User: The target is a DUF3247 domain-containing protein from Rhodanobacteraceae: MSKQAPRICTTDADVGRLETLISQLPAHGRVVLSLRNGTTYTGVVKVRASTQVFRDPQGEEGINAVITLESPAAPHGAWNLWLDQVEHVEHLDSGLGGEN

The starting design is an antibody Fv: VH: QVQLQQSGPGLVKPSQTLSLTCTVAGGSISSGDYSWSWIRQPAGKGLEWIGRIFYDGSTDYNPSLKSRVTISVDTSKNQFSLRLSSVTAEDTAVYYCARVFGGYGNPLPGFDVWGKGTTVTVSS VL: AIRMTQSPSSLSASVGDRVTITCQASQDVLGSLNWYQQKPGKAPKLLIYVANRLHTGVPSRFSGSGFGTDFTFTISSLQPEDIATYYCQQDWDLPFTFGQGTKLEIK

Co-folded model of the target and the binder:
Amino acid sequence: MSKQAPRICTTDADVGRLETLISQLPAHGRVVLSLRNGTTYTGVVKVRASTQVFRDPQGEEGINAVITLESPAAPHGAWNLWLDQVEHVEHLDSGLGGEN
Amino acid sequence: QVQLQQSGPGLVKPSQTLSLTCTVAGGSISSGDYSWSWIRQPAGKGLEWIGRIFYDGSTDYNPSLKSRVTISVDTSKNQFSLRLSSVTAEDTAVYYCARVFGGYGNPLPGFDVWGKGTTVTVSS
Amino acid sequence: AIRMTQSPSSLSASVGDRVTITCQASQDVLGSLNWYQQKPGKAPKLLIYVANRLHTGVPSRFSGSGFGTDFTFTISSLQPEDIATYYCQQDWDLPFTFGQGTKLEIK
């Protein structure tokens, strides 16, 4: 029985992009995520995400992943975001005070 | 272009309840893209966040005011409202409604749209 | 609640000067720090969000930097219309809190 997602990735390129994003989001990483719609989410990665099989609203199977960012100001203390919507990851720990 | 239109009385007697309403024009309060806050500023002083409400009615309040504050939403009127009970002279301030800048479900990137403010005086 | 302390509380500068205002949080707010401009009798106006990102329509002479607890707001070349009070604000933890403000005047 497949879990539901609002969107799925079905091409090797799109699935590869999800895996690249996952590699940038280690547990306990302090990040700012920029989504495709221009919104941003600041938080601490709770656990490394993994790709899973989901069904979209049309019943088609594909791949997606959920990232959980802990943030005290978020509803219930965390953001749960679909990785297919993430455009950019900024690492706050590695960028502190002029690191590349 | 979204605008926040404030209404409500500017004079309130001590021990009564302050009620203010903010109407969203040029946009929809039912959108999950934003949260809606009340913020106040006593004359010549800094800003104090009172609380926020989301489109689904969930709220967060400043602990300093939590026992006296209620924020509500009426999606059919495209409005959200503030009630602050048991007011004293210390509640005299300009009250602003404001929207959080950002997209779906994210209340955090900053207050990008503000109402013009309502001056509220608590006096006998 | 996270206390935000701005420095200085007021300053005077000449047109064309570089102006720097600092903001210190009592606890780590990561990059969740915003800057606002407020002119007398008006609502605050968002200038910078997430420490260093310019809000739409904000002139490039405004900038922000910092992470964690120490943040800086800079006007690279002060213009007459920049006379205002400036506030930092953290949105990392509830309740959201503002700095006490920095009043900027022209000499």

How does it sit?

Advisor: Numbering each chain sequentially, the target's Pro72–Pro75 loop meets heavy-chain Arg52, Phe54 and Leu108 and light-chain Trp92, Asp93, Leu94 and Phe96. Light-chain Leu30, Val50 and Phe67 cover a strand surface that includes target Val32, Thr42 and Leu92, while heavy-chain Asn106 rests on target Tyr41. All structures and binding effects here are computed and would need experimental confirmation.

User: Light-chain Ser32 grazes target Thr42. Is p.Ser32Met likely to hurt the interaction?

Advisor: No, predicted binding stays about the same, so the start remains the working design. Methionine lies against Thr42, but light-chain Val50 loses target Val32, possibly cancelling the gain.

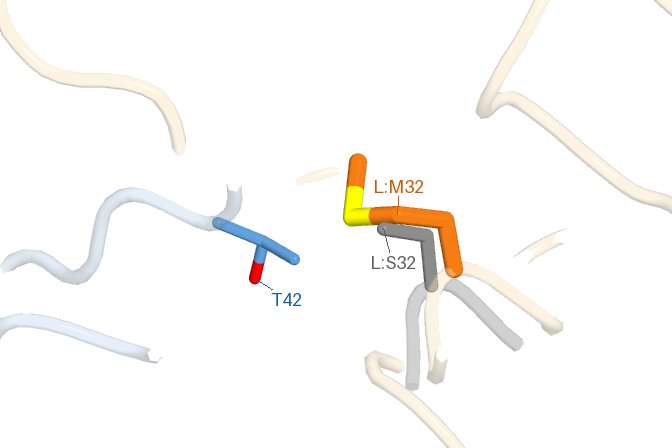
Light-chain p.Ser32Met beside target Thr42, with the old side chain gray, the new one orange and the target blue. Dashes in these pictures mark polar contacts in a single prediction; a bond that most other predictions lack is treated as absent in the text.

User: Light-chain Trp92 covers target Thr42, Gly43, Ser71 and Pro72, and shares a backbone hydrogen bond with Ala73. Is the antibody a worse binder after p.Trp92Ser?

Advisor: Yes, it is predicted to bind far worse, so tryptophan stays. No reliable pose emerges. Serine is probably too small to replace a ring spanning both strand and loop.

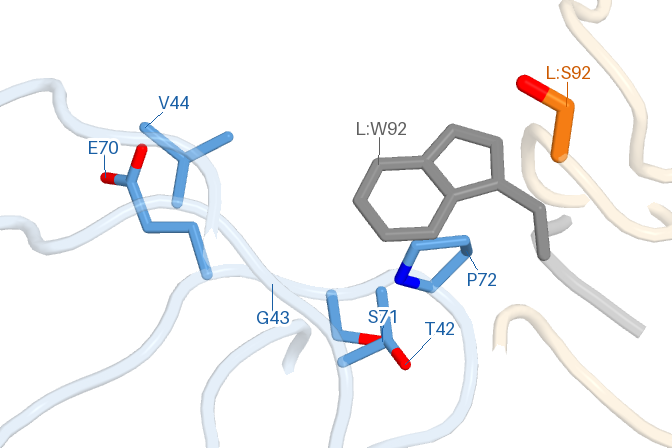
Light-chain p.Trp92Ser with target Thr42, Gly43, Ser71 and Pro72.

User: Heavy-chain Gly103 has no lasting target contact. Does the p.Gly103Pro mutant outperform the working design?

Advisor: No, they are predicted to perform alike, and glycine stays. Proline only brushes target Tyr41, apparently too lightly to matter.

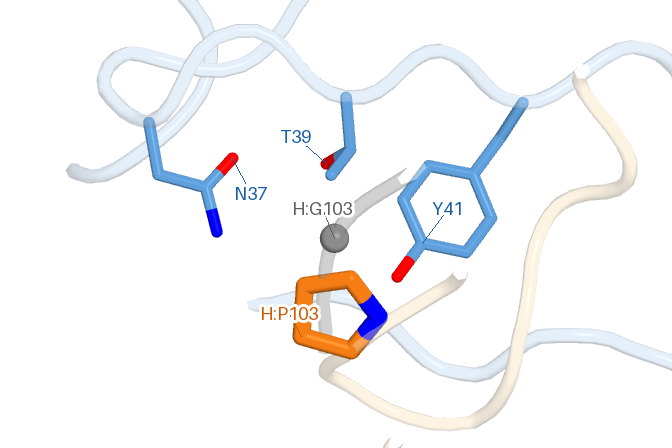
Heavy-chain p.Gly103Pro with target Asn37, Thr39 and Tyr41.

User: Heavy-chain Gly105, in CDR-H3, skims target Tyr41 and Trp79. Is binding worse or better with p.Gly105Asn?

Advisor: Better, by prediction, and the swap joins the working design. Asn105 makes a backbone hydrogen bond to Tyr41, though heavy-chain Leu108 loses target Ala73. Replacing flexible glycine may steady the loop in a shape that permits this bond.

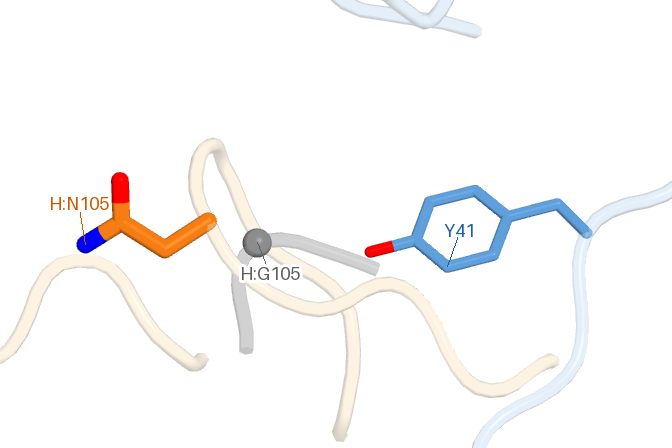
Heavy-chain p.Gly105Asn with target Tyr41.

User: Heavy-chain Arg52, in CDR-H2, hydrogen-bonds to the backbone of target Ala73. Is p.Arg52Thr likely to hurt?

Advisor: Yes, predicted binding falls sharply, so arginine stays. The mutant cannot be placed with confidence. Threonine presumably lacks the reach to bond with that backbone.

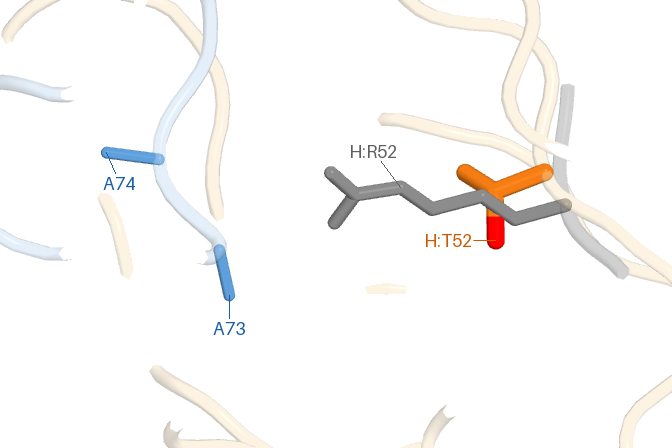
Heavy-chain p.Arg52Thr with target Ala73 and Ala74.

User: Light-chain Leu30, in CDR-L1, nestles among target Arg30, Thr42, Gly43 and Leu92. Does p.Leu30Trp make a worse binder?

Advisor: Yes, far worse in the prediction, and leucine is kept. There is no dependable pose to inspect, but the bulky ring may not fit where leucine does.

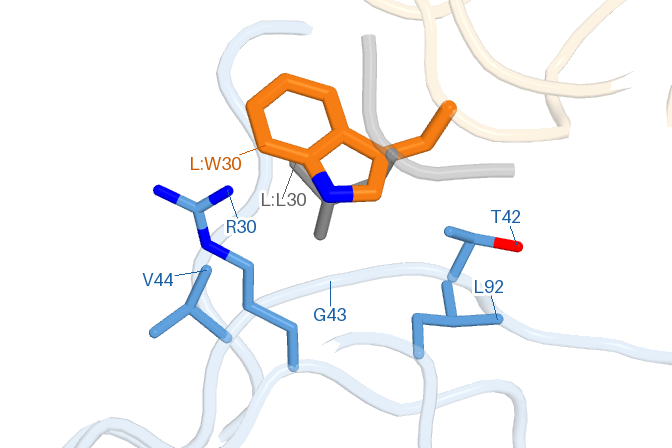
Light-chain p.Leu30Trp with target Arg30, Thr42, Gly43 and Leu92.

User: Light-chain Gly31 lightly touches target Thr42 and Leu92. Does p.Gly31Ile outperform the working design?

Advisor: Yes, it is predicted to, and it is carried forward. Isoleucine presses against target Val32, Thr42 and Leu92, probably filling a largely hydrophobic gap. Elsewhere, heavy-chain Tyr104 gains target His76 and heavy-chain Pro107 gains target Thr39, while light-chain Arg53 loses its hydrogen bond to target Ser34 and its contact with Thr40.

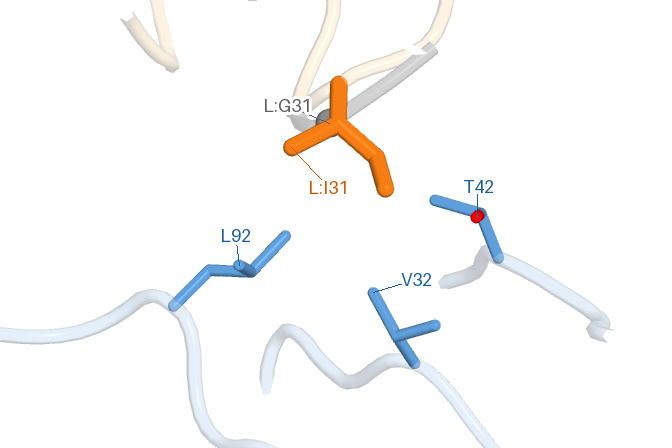
Light-chain p.Gly31Ile with target Val32, Thr42 and Leu92.

User: Heavy-chain Gly32, in CDR-H1, makes no consistent target contact. Is binding worse or better with p.Gly32Glu?

Advisor: Neither; computed binding is about unchanged, and glycine stays. Glutamate finds no stable partner either, suggesting this position lies outside the interface.

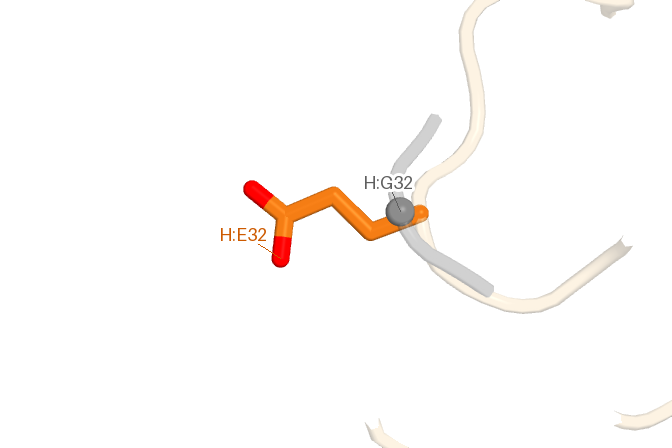
Heavy-chain p.Gly32Glu, with no target residue near enough to draw.

User: Heavy-chain Pro107 rests against target Thr39, Tyr41 and Trp79. Is p.Pro107Thr likely to hurt the interaction?

Advisor: Yes, the predicted loss is large, so proline stays. Threonine hydrogen-bonds to the backbone of target Thr40 but gives up proline's packing. Light-chain Leu30, Ile31 and Trp92 also lose target Gly43, Leu92 and Val44, respectively. The new bond apparently cannot replace a rigid ring seated against aromatic side chains.

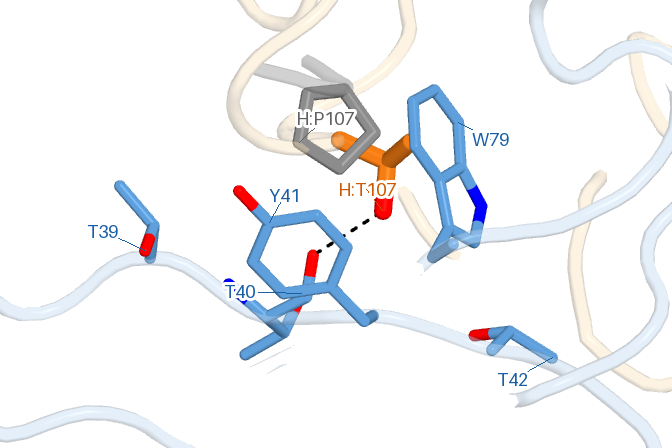
Heavy-chain p.Pro107Thr with target Thr39, Thr40, Tyr41 and Trp79.

User: Light-chain Ile31 covers target Val32, Thr42 and Leu92. Is the antibody a worse binder after p.Ile31Pro?

Advisor: Yes, it is expected to bind far worse, so isoleucine remains. Proline keeps Thr42 and Leu92 but misses Val32. Heavy-chain Tyr104 also loses target His76, and light-chain Leu30 loses target Gly43. Shorter reach and a constrained backbone may both contribute.

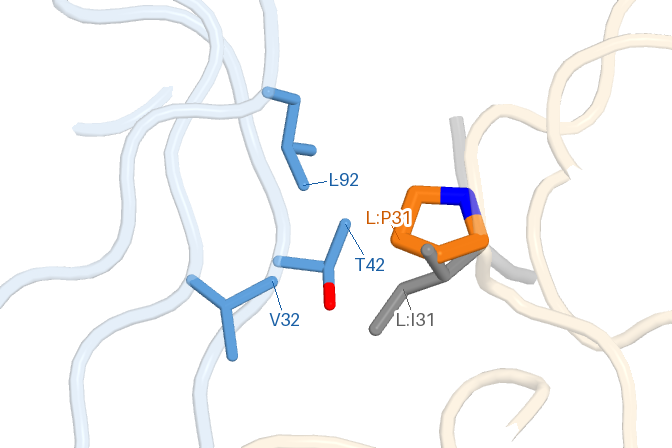
Light-chain p.Ile31Pro with target Val32, Thr42 and Leu92.

User: Heavy-chain Tyr104 leans on target Pro75 and His76. Does the p.Tyr104Val mutant outperform the working design?

Advisor: No, it is predicted to underperform and is set aside. Valine holds no lasting target contact, probably being too short to reach that loop.

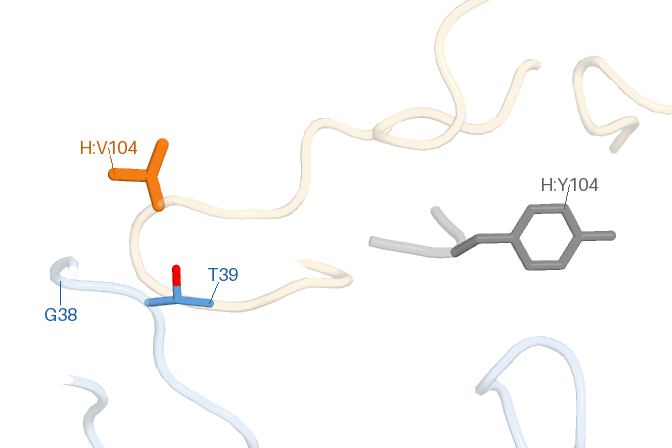
Heavy-chain p.Tyr104Val with target Gly38 and Thr39, the old binder overlaid on the new pose.

User: Is binding worse or better if that same tyrosine is swapped through p.Tyr104Asn?

Advisor: Far worse, by prediction, so tyrosine stays. Asparagine also fails to hold the target. With both a small hydrophobic and a small polar residue falling short, the aromatic ring seems important. The contacts do not explain why asparagine costs more.

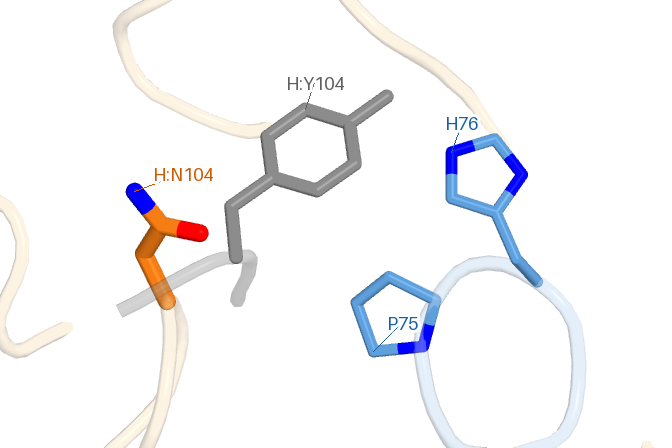
Heavy-chain p.Tyr104Asn with target Pro75 and His76.

User: Heavy-chain Asn105 has its backbone hydrogen bond to target Tyr41. Is p.Asn105Ala likely to hurt?

Advisor: No, the modelled interaction is about as strong, and asparagine is retained. Alanine keeps the bond, although heavy-chain Pro107 loses target Thr39. The earlier gain therefore probably owes more to replacing glycine than to asparagine's amide.

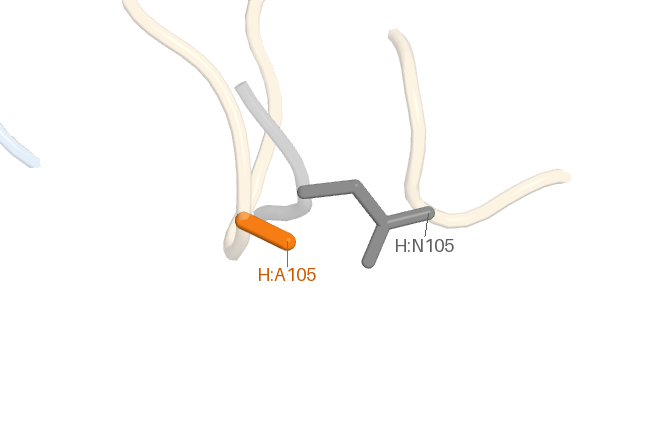
Heavy-chain p.Asn105Ala, with no target residue near enough to draw.

User: Heavy-chain Phe54 lies against target Pro75. Does p.Phe54Leu make a worse binder?

Advisor: Yes, predicted binding is worse, so phenylalanine stays. Leucine still touches Pro75, so the contacts alone do not explain it. A flat aromatic face may suit proline's ring better than a branched chain does.

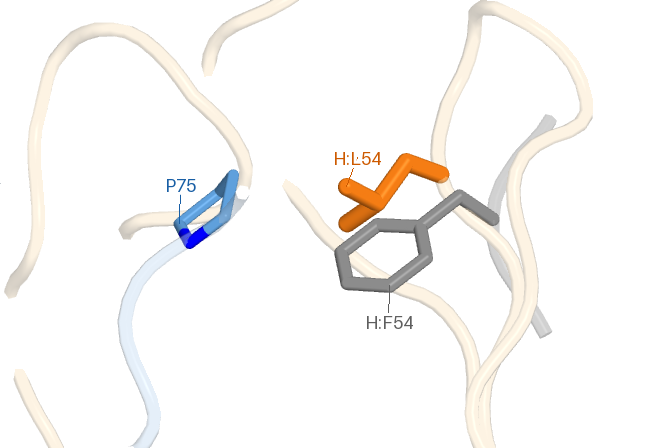
Heavy-chain p.Phe54Leu with target Pro75.

User: Heavy-chain Arg52 still bonds to the backbone of target Ala73. Does p.Arg52Ile outperform the working design?

Advisor: No, it is predicted to fall far behind, and arginine stays. Isoleucine makes no stable contact and the pose shifts. Heavy-chain Tyr104 loses target Pro75 and His76, and light-chain Leu30 loses target Gly43. Together with the threonine mutant, this suggests that arginine's long hydrogen-bonding side chain helps position the antibody.

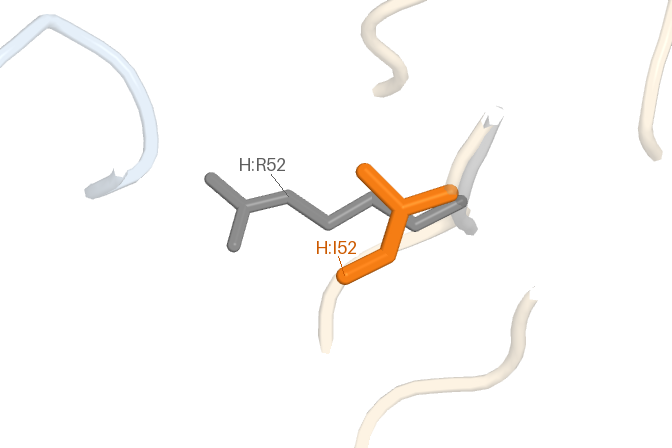
Heavy-chain p.Arg52Ile, the old binder overlaid on the new pose, with no target residue near enough to draw.

User: Light-chain Ser32 still grazes target Thr42. In the current working design, is binding worse or better with p.Ser32Met?

Advisor: Better, the prediction says, and the swap is kept. Methionine again lies against Thr42, this time with no contact lost, and light-chain Phe67 gains target Leu96. Neighboring light-chain Ile31 may make the difference, but heavy-chain Asn105 is also new since the first attempt, so neither can be singled out.

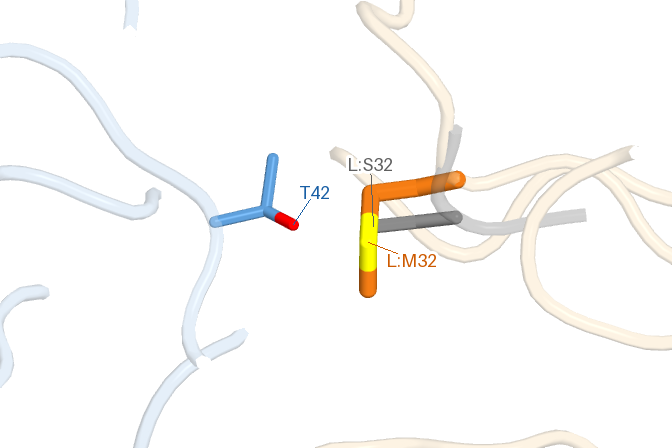
Light-chain p.Ser32Met with target Thr42.

User: Which design is best overall?

Advisor: The one carrying heavy-chain p.Gly105Asn and light-chain p.Gly31Ile/p.Ser32Met. It is predicted to bind far better than the start, with a confidently modelled interface.

Its sequence is: VH: QVQLQQSGPGLVKPSQTLSLTCTVAGGSISSGDYSWSWIRQPAGKGLEWIGRIFYDGSTDYNPSLKSRVTISVDTSKNQFSLRLSSVTAEDTAVYYCARVFGGYNNPLPGFDVWGKGTTVTVSS VL: AIRMTQSPSSLSASVGDRVTITCQASQDVLIMLNWYQQKPGKAPKLLIYVANRLHTGVPSRFSGSGFGTDFTFTISSLQPEDIATYYCQQDWDLPFTFGQGTKLEIK

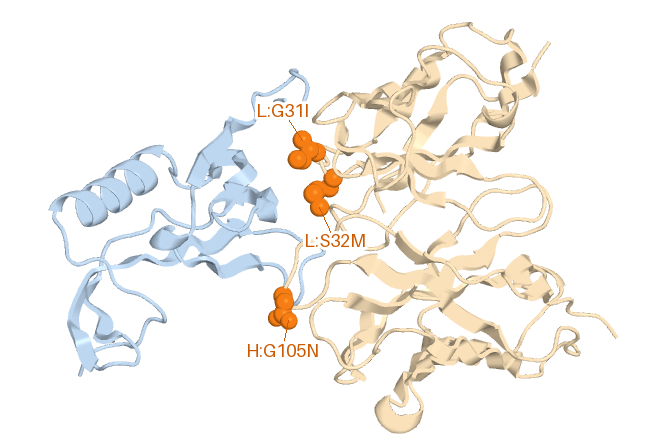
The final complex, with the target pale blue, the binder pale orange and side chains that differ from the start as orange spheres.

User: What does this target want from a binder?

Advisor: Around the target's Pro72–His76 loop, the predictions favor aromatic rings at light-chain 92 and heavy-chain 54 and 104, with heavy-chain Arg52 reaching the loop's backbone. Near target Tyr41, they favor proline at heavy-chain 107 and a backbone hydrogen bond from heavy-chain 105, where asparagine and alanine serve alike. Over target Val32, Thr42 and Leu92, they favor fitted hydrophobic side chains: light-chain Leu30, Ile31 and, with the other swaps present, Met32.

They argue against shrinking those aromatics, shortening the arginine, trading the proline's packing for a hydrogen bond, or putting tryptophan at light-chain 30 or proline at light-chain 31.